Nanobody Substitutions Against an ArsR/SmtB Family Transcription Factor

The target is an ArsR/SmtB family transcription factor from Actinomycetes, and the sequence used here may be a single domain of the protein. The site is largely helical, with leucines set among charged side chains and some loop and strand alongside. The binder is a nanobody (VHH) of 118 residues.

Target sequence: MSDSNRLHLLLLLAEGSRSVRELTELSGMSQTLVSHHLTPLREQGLVTVTPRGRSNVYALCCEALAGPVRLLATLAALTPEGADACCADRSA

Starting nanobody: EVQLVESGGGLVQPGGSLRLSCTASGMGSHASIMGWYRQAPGNQRELAATITPFGAPKYADSVKGRFTISRDKNTVYLQMNSLKPEDTAVYYCHLYLFLRADYTEDYWGQGTQVTVSS

Co-folded model of the target and the binder:
């Protein structure tokens, strides 16, 4: 259940950057639950956050992650350990 | 260009059923909330049902338990059961399109008439 919610947020971010409000609206989860799931994603380096006025805008750490996220959601497969590698690549 | 194609309206007797469909095209890969609003003569347009990309529905209190919204990618369906004369209205497909952070657009279908009358 919680893995499904977290994967849904990643899928929404694979389509583009989203504010917390937009993630809440698109996911149907409460804002508290959305924030709960975004915290470990940020700590694991899978997403980045940028403040915009009174809101925070989330994005996948790089666009190259979007395809693997979609594939893993389909297969209910392991999250790629390559999230660190993708985020390392963005330092270039 | 975004297009919405609606179908499924008509005339039914009280207690009957109808199924509406609406297919959206032209949105690219952008996420959207889709749904149905309705407007009876002399009234304001009101929400009937919406559904998120992952299938989380919301319903107006007046239709809960009788209407079921579902979604397959960019096609939304409204199964309307146990129809009452009060459900008579023009039903509009609605697409709430999330283009980029804090930038959204609304699109509306042309409307389909649902009439519940003996």
């Amino acid at each position: 259940m919680s893995d499904s919610n977290r994967l849904h947020l990643l899928l929404l971010l694979a389509e583009g950057s989203r504010s917390v409000r937009e993630l809440t609206e698109l996911s149907g989860m409460s804002q508290t639950l959305v924030s709960h799931h975004l915290t470990p994603l940020r700590e694991q380096g899978l997403v980045t956050v940028t403040p915009r006025g009174r809101s925070n805008v989330y994005a996948l750490c790089c666009e190259a992650l979007a395809g693997p996220v979609r594939l893993l959601a389909t297969l209910a497969a392991l999250t790629p350990e390559g999230a660190d590698a993708c985020c390392a690549d963005r330092s270039a | 260009e975004v297009q919405l194609v609606e179908s499924g309206g008509g005339l039914v007797q009280p207690g009957g059923s109808l199924r509406l469909s609406c297919t959206a095209s032209g949105m690219g890969s952008h996420a959207s909330i889709m749904g149905w609003y309705r407007q009876a003569p002399g009234n304001q347009r009101e929400l009937a049902a919406t559904i998120t990309p992952f299938g989380a529905p919301k319903y107006a209190d007046s239709v809960k338990g009788r209407f079921t919204i579902s979604r397959d990618k960019n096609t939304v369906y409204l199964q309307m059961n146990s129809l009452k004369p009060e459900d008579t209205a023009v039903y509009y497909c609605h697409l709430y399109l999330f283009l980029r952070a804090d930038y959204t657009e609304d699109y509306w279908g042309q409307g389909t008439q649902v009439t519940v009358s003996s």

Residues are numbered sequentially along each chain, with no antibody numbering scheme. Every structure and outcome here comes from computation, and none has been tested by experiment.

At the start, the nanobody's A31 and I33 in CDR1, T52 and P53 in CDR2, and F98 in CDR3 gather around target L26. Its F54 lies against target H8, L11 and L12. Further along CDR3, A101 touches target V57, and D102 forms a salt bridge with target R21. Each candidate is made from the best design so far, called the parent sequence, and is compared with it.

1. What happens when A31F puts an aromatic ring into CDR1? Predicted binding is much weaker. In the parent sequence, the alanine's methyl group rests against target L26, whereas the candidate has no reliable modelled pose. Phenylalanine is a reasonable partner for leucine in general, but several binder residues already surround this one, and there may be too little room for the ring. The alanine stays.

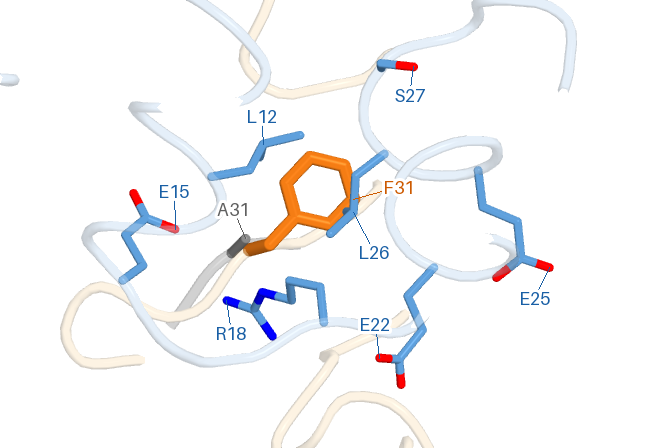
A31F overlaid on the parent's pose near target L12, R18 and L26, with the old side chain gray, the new one orange and target residues blue. Only one of the repeated predictions is pictured each time, with dashes for its possible hydrogen bonds; the discussion ignores those that don't recur across predictions.

2. How does S32L fare at the neighboring CDR1 position? It scores far below the parent sequence and is dropped. The serine only grazes target L26, and with leucine in its place the model cannot settle on a complex. So marginal a contact says little about the cause. One possibility is that a bulky, branched side chain disturbs the loop that positions binder A31 and I33.

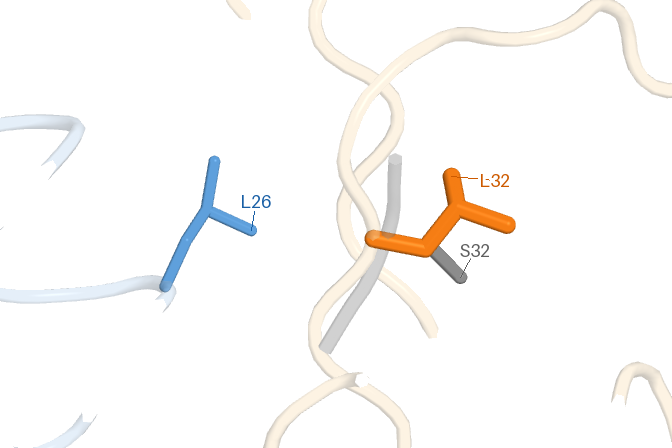
S32L overlaid on the parent's pose, beside target L26.

3. What do the CDR3 substitutions L99T+D102P do together? They are predicted to diminish binding. Binder L99 only brushes target R18. D102 is more involved, with its salt bridge to target R21 and a backbone hydrogen bond to target E22, though its negative charge also lies near that glutamate. The candidate's placement is too uncertain to give new contacts. Proline removes the charge and restricts the backbone, which could upset this stretch, but the threonine may share the blame. Neither is kept.

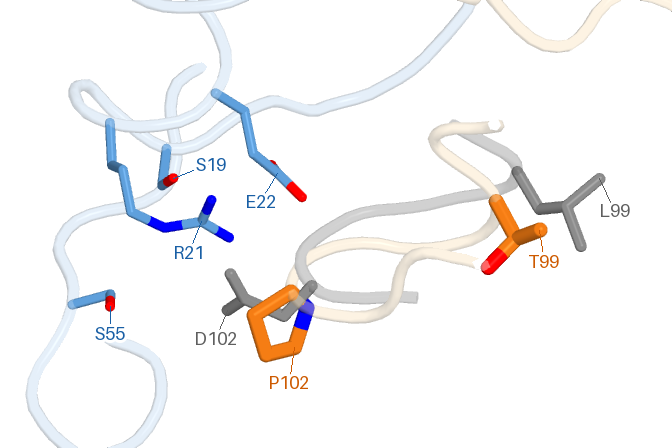
D102P and L99T, with target S19, R21, E22 and S55.

4. Does S29R, a long, positively charged side chain in CDR1, change the ranking? The candidate ranks higher and becomes the parent sequence. Where serine hardly reaches target E15, arginine packs against both E15 and R70 of the target. Binder A101 also picks up contact with target R18. The added reach plausibly explains the gain, enough to outweigh having two positive charges close together at R70. Arginine complements the charge of E15, but the modelled contact is packing, with no salt bridge.

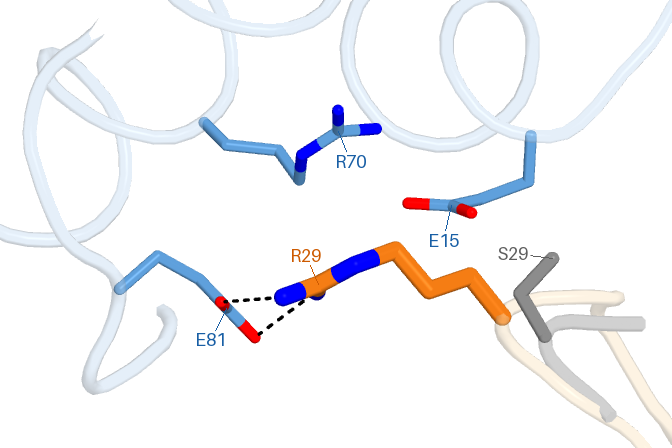
S29R, with target E15, R70 and E81.

5. How does CDR2 respond to P53W? The candidate is predicted to bind far worse, so the proline remains. P53 sits against target L26, and the tryptophan version yields no dependable pose. Proline offers a compact nonpolar ring and constrains the backbone just before binder F54. Tryptophan lifts that constraint and adds considerable bulk, and either could spoil the fit.

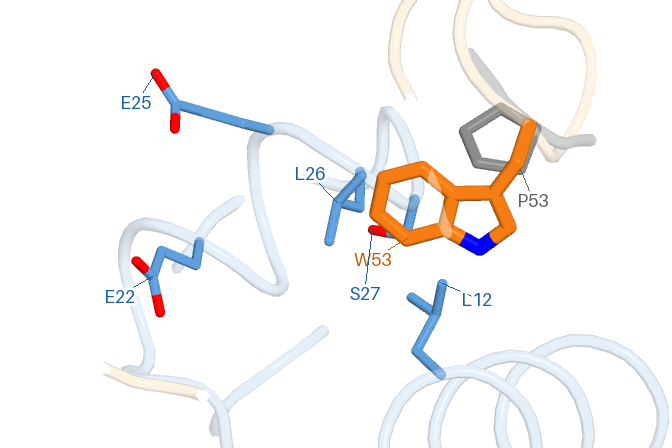
P53W overlaid on the parent's pose, near target L12, E25 and L26.

6. What about an aliphatic side chain at the same position, P53I? This too scores far below the parent sequence and is set aside. The proline's contact with target L26 again gives way to an uncertain complex. Since isoleucine is nonpolar and much smaller than tryptophan, the two results suggest that hydrophobicity is insufficient here. Proline's particular shape, or its hold on the loop, probably matters.

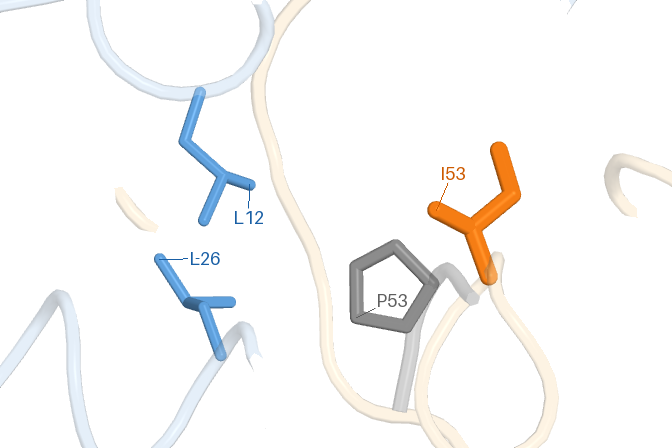
P53I overlaid on the parent's pose, with target L12 and L26.

7. Where does R29V+T52S, shortening a side chain in each of CDR1 and CDR2, leave the design? Predicted binding is much weaker, and the parent sequence stands. Binder R29 had reached target E15 and R70, while binder T52 had leaned on target L26. The candidate has no trustworthy pose. Valine lacks arginine's length, and serine lacks threonine's methyl group, so both could give up packing. Their separate costs cannot be read from this pair.

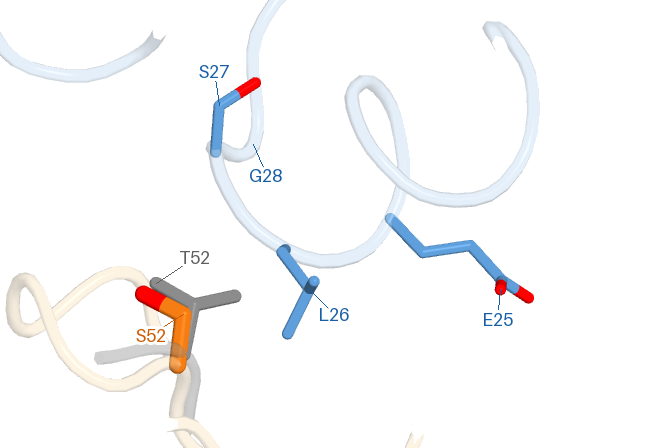
T52S overlaid on the parent's pose, with target E25, L26, S27 and G28.

8. What does a flexible, charged side chain do in CDR1, with S32K? The candidate ranks lower and is not carried forward. Like the serine, the lysine makes only glancing contact with target L26, so the contacts do not explain the decline. Lysine costs less than leucine did, but both results are consistent with a position that prefers a small residue.

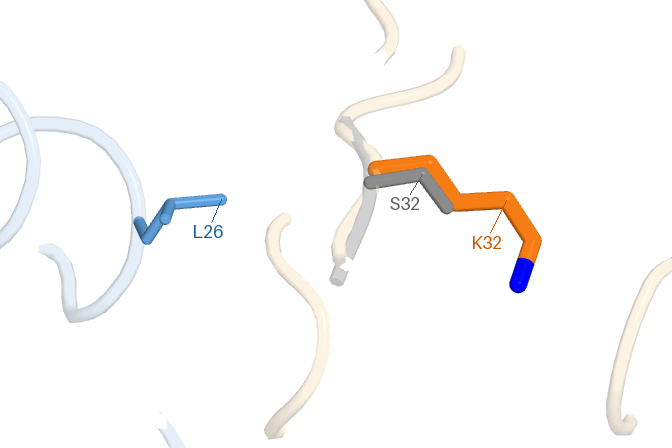
S32K, beside target L26.

9. What follows when Y96R+D102G shifts the charge of CDR3? The pair is predicted to boost binding, and this candidate becomes the parent sequence. Binder Y96 had no consistent contact with the target, whereas the arginine forms a salt bridge with target E25. In the preceding parent, D102 no longer shows its bridge to target R21, yet its charge still sits near target E22. Glycine removes that likely repulsion while preserving the backbone hydrogen bond to E22. Both substitutions make chemical sense beside these glutamates, although neither can be credited alone.

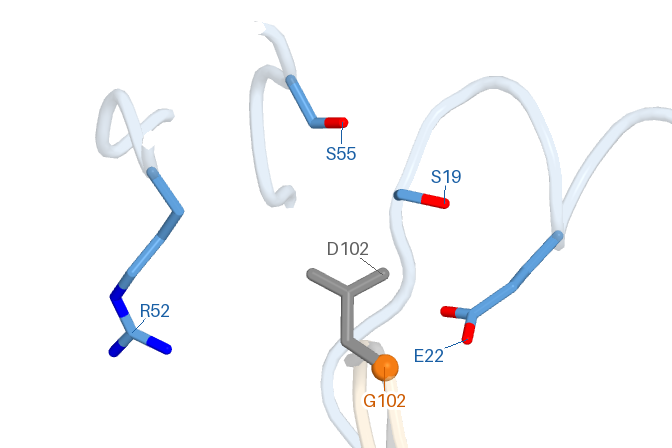
D102G, with target S19, E22, R52 and S55.

10. How does A31R+F98L affect the cluster around target L26? It scores far below the parent sequence, and both substitutions are discarded. Binder A31 touches L26, and F98 spreads across target E22, E25 and L26 while its backbone hydrogen-bonds to target R18. No convincing complex emerges for the candidate. Arginine may crowd position 31, as phenylalanine seemed to, and leucine may cover less of the target than the aromatic ring did. Either or both could be responsible.

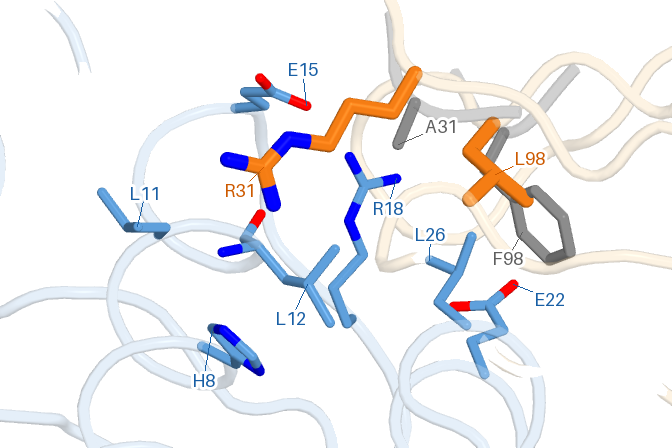
F98L and A31R overlaid on the parent's pose, near target L12, R18, E22 and L26.

11. What comes of I33L+F98N, an isomer swap in CDR1 with a polar residue in CDR3? The candidate is predicted to bind much worse and is dropped. Binder residue 33 still packs against target E25 but loses L26. The asparagine keeps the backbone hydrogen bond to target R18, adds a further hydrogen bond and packing there, and still touches L26, but it gives up the ring's contacts with E22 and E25. Meanwhile binder P53 leaves L26, and T52 gains contact with target S27. The new polar bond apparently cannot make up for looser packing, though the loss belongs to the pair.

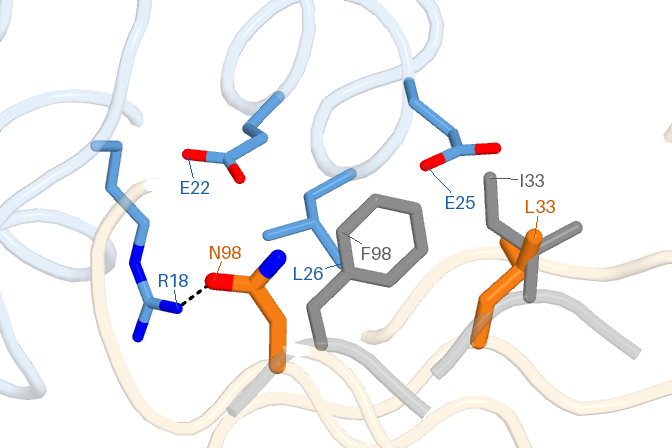
F98N and I33L, with target R18, E22, E25 and L26.

12. What is the effect of A101P within CDR3? Predicted binding is weaker, so the alanine stays. In the current parent sequence, A101 makes a backbone-to-backbone hydrogen bond with target S17 and packs against target S17, R18 and V57. Proline retains the S17 and V57 packing but loses the hydrogen bond and the R18 contact. It has no backbone NH to donate and restricts how the loop can bend, which probably accounts for the difference.

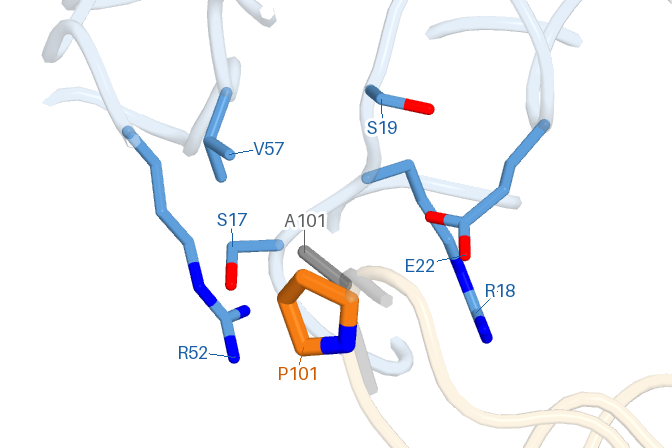
A101P, with target S17, R18 and V57 among the surrounding residues.

13. How does histidine compare with arginine in R96H? The candidate ranks far lower, and R96 is retained. The parent sequence has a salt bridge from this CDR3 position to target E25, while the candidate cannot be placed with confidence. Histidine is shorter and mostly uncharged at neutral pH, making it a poor partner for that bridge. Yet earlier designs had a pose with tyrosine here, so the missing bridge may be only part of the explanation.

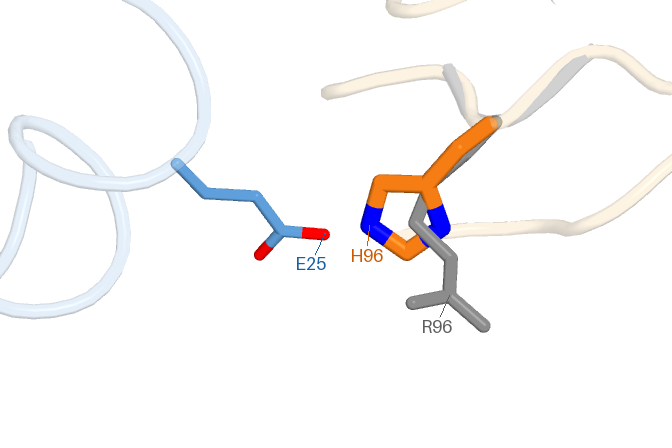
R96H overlaid on the parent's pose, with target E25.

14. What does T52L, a larger and less polar side chain in CDR2, bring? It is predicted to diminish binding sharply and is not kept. The threonine packs against target L26, but the leucine version has no well-defined pose. Threonine is compact and carries a hydroxyl group that can help support a loop. Its size and shape may suit this spot, a reading that also fits the earlier candidate containing serine.

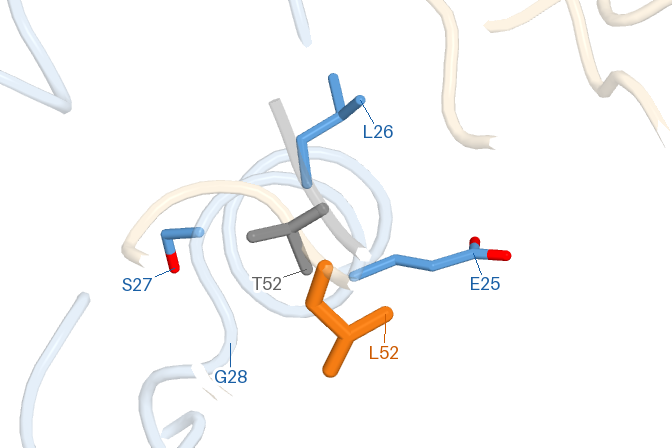
T52L overlaid on the parent's pose, with target E25, L26, S27 and G28.

15. Does R100I, removing a charge from CDR3, make a difference? It scores far below the parent sequence, which keeps its arginine. R100 only skims target S17, R18 and E22. Isoleucine retains just the faint E22 contact, and binder L99 gains a backbone hydrogen bond to target R18. These modest shifts do not explain so large a fall. The positive charge may help near the target's glutamates, or the residue may influence the loop's shape.

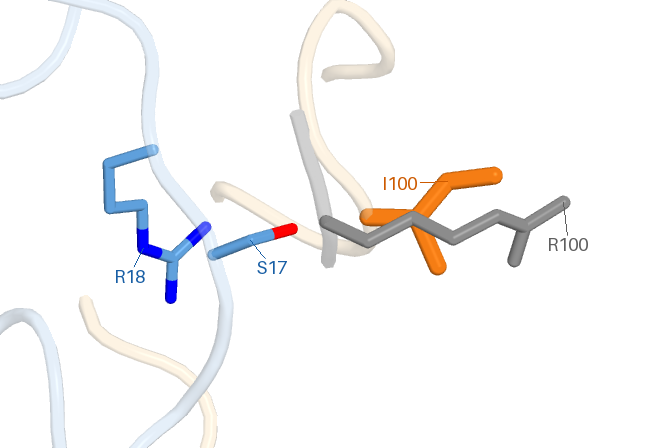
R100I, with target S17 and R18.

16. What results from A31P+Y103M, spanning CDR1 and CDR3? The candidate is predicted to bind better and replaces the parent sequence. Alanine touched only target L26, while proline also reaches target L12 and R18. Methionine, like the tyrosine before it, scarcely meets target E22. Elsewhere, binder L99 gains a backbone hydrogen bond to target R18, and R96 loses its salt bridge to target E25. Proline may fill space that phenylalanine and arginine are too large to fit, but neither substitution is tested alone, so the gain belongs to both together.

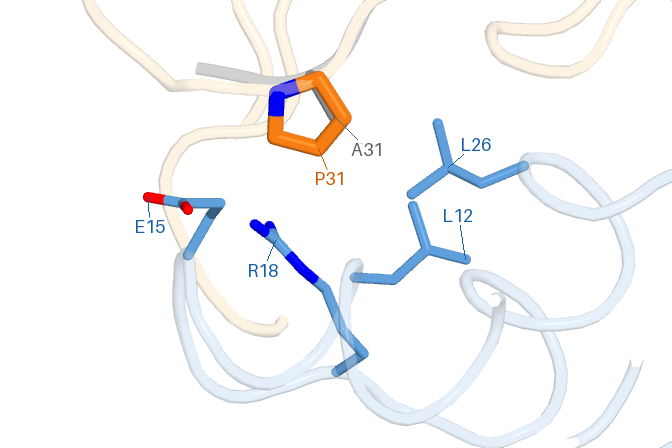
A31P, with target L12, E15, R18 and L26.

The best design overall is this last candidate, which carries S29R+A31P+Y96R+D102G+Y103M. It ranks far above the starting nanobody, and its interface is predicted with confidence.

Final nanobody: EVQLVESGGGLVQPGGSLRLSCTASGMGRHPSIMGWYRQAPGNQRELAATITPFGAPKYADSVKGRFTISRDKNTVYLQMNSLKPEDTAVYYCHLRLFLRAGMTEDYWGQGTQVTVSS

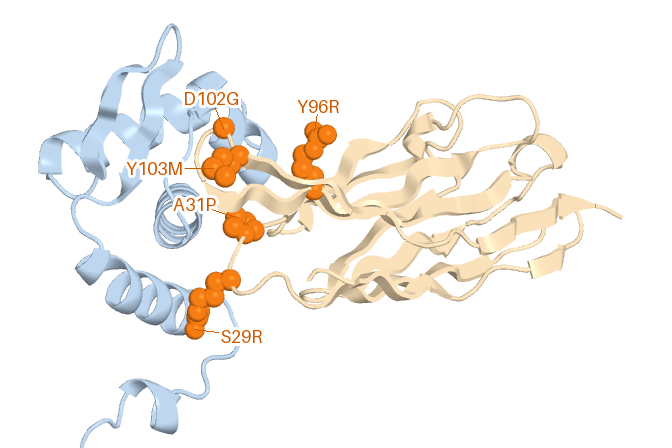
The whole final complex, with the target pale blue, the binder pale orange and the side chains that differ from the start as orange spheres.

The predictions favor a binder that fits closely around target L26. That means compact residues at binder P31, T52 and P53, branched I33, and an aromatic F98 spanning target E22, E25 and L26. Binder F54 covers target H8, L11 and L12, although no candidate tests it. At the edge, the long side chain of binder R29 reaches target E15 and R70.

Along CDR3, the predictions favor backbone hydrogen bonds, from binder F98 and L99 to target R18, A101 to target S17, and G102 to target E22. They also favor keeping arginine at binder positions 96 and 100, even though R96 ends without its salt bridge and R100 makes little contact. They disfavor bulk at binder positions 31, 32 and 52, replacing P53, and proline at 101. With less certainty, because the evidence comes from paired substitutions, they argue against giving up the F98 ring or placing negative charge beside target E22.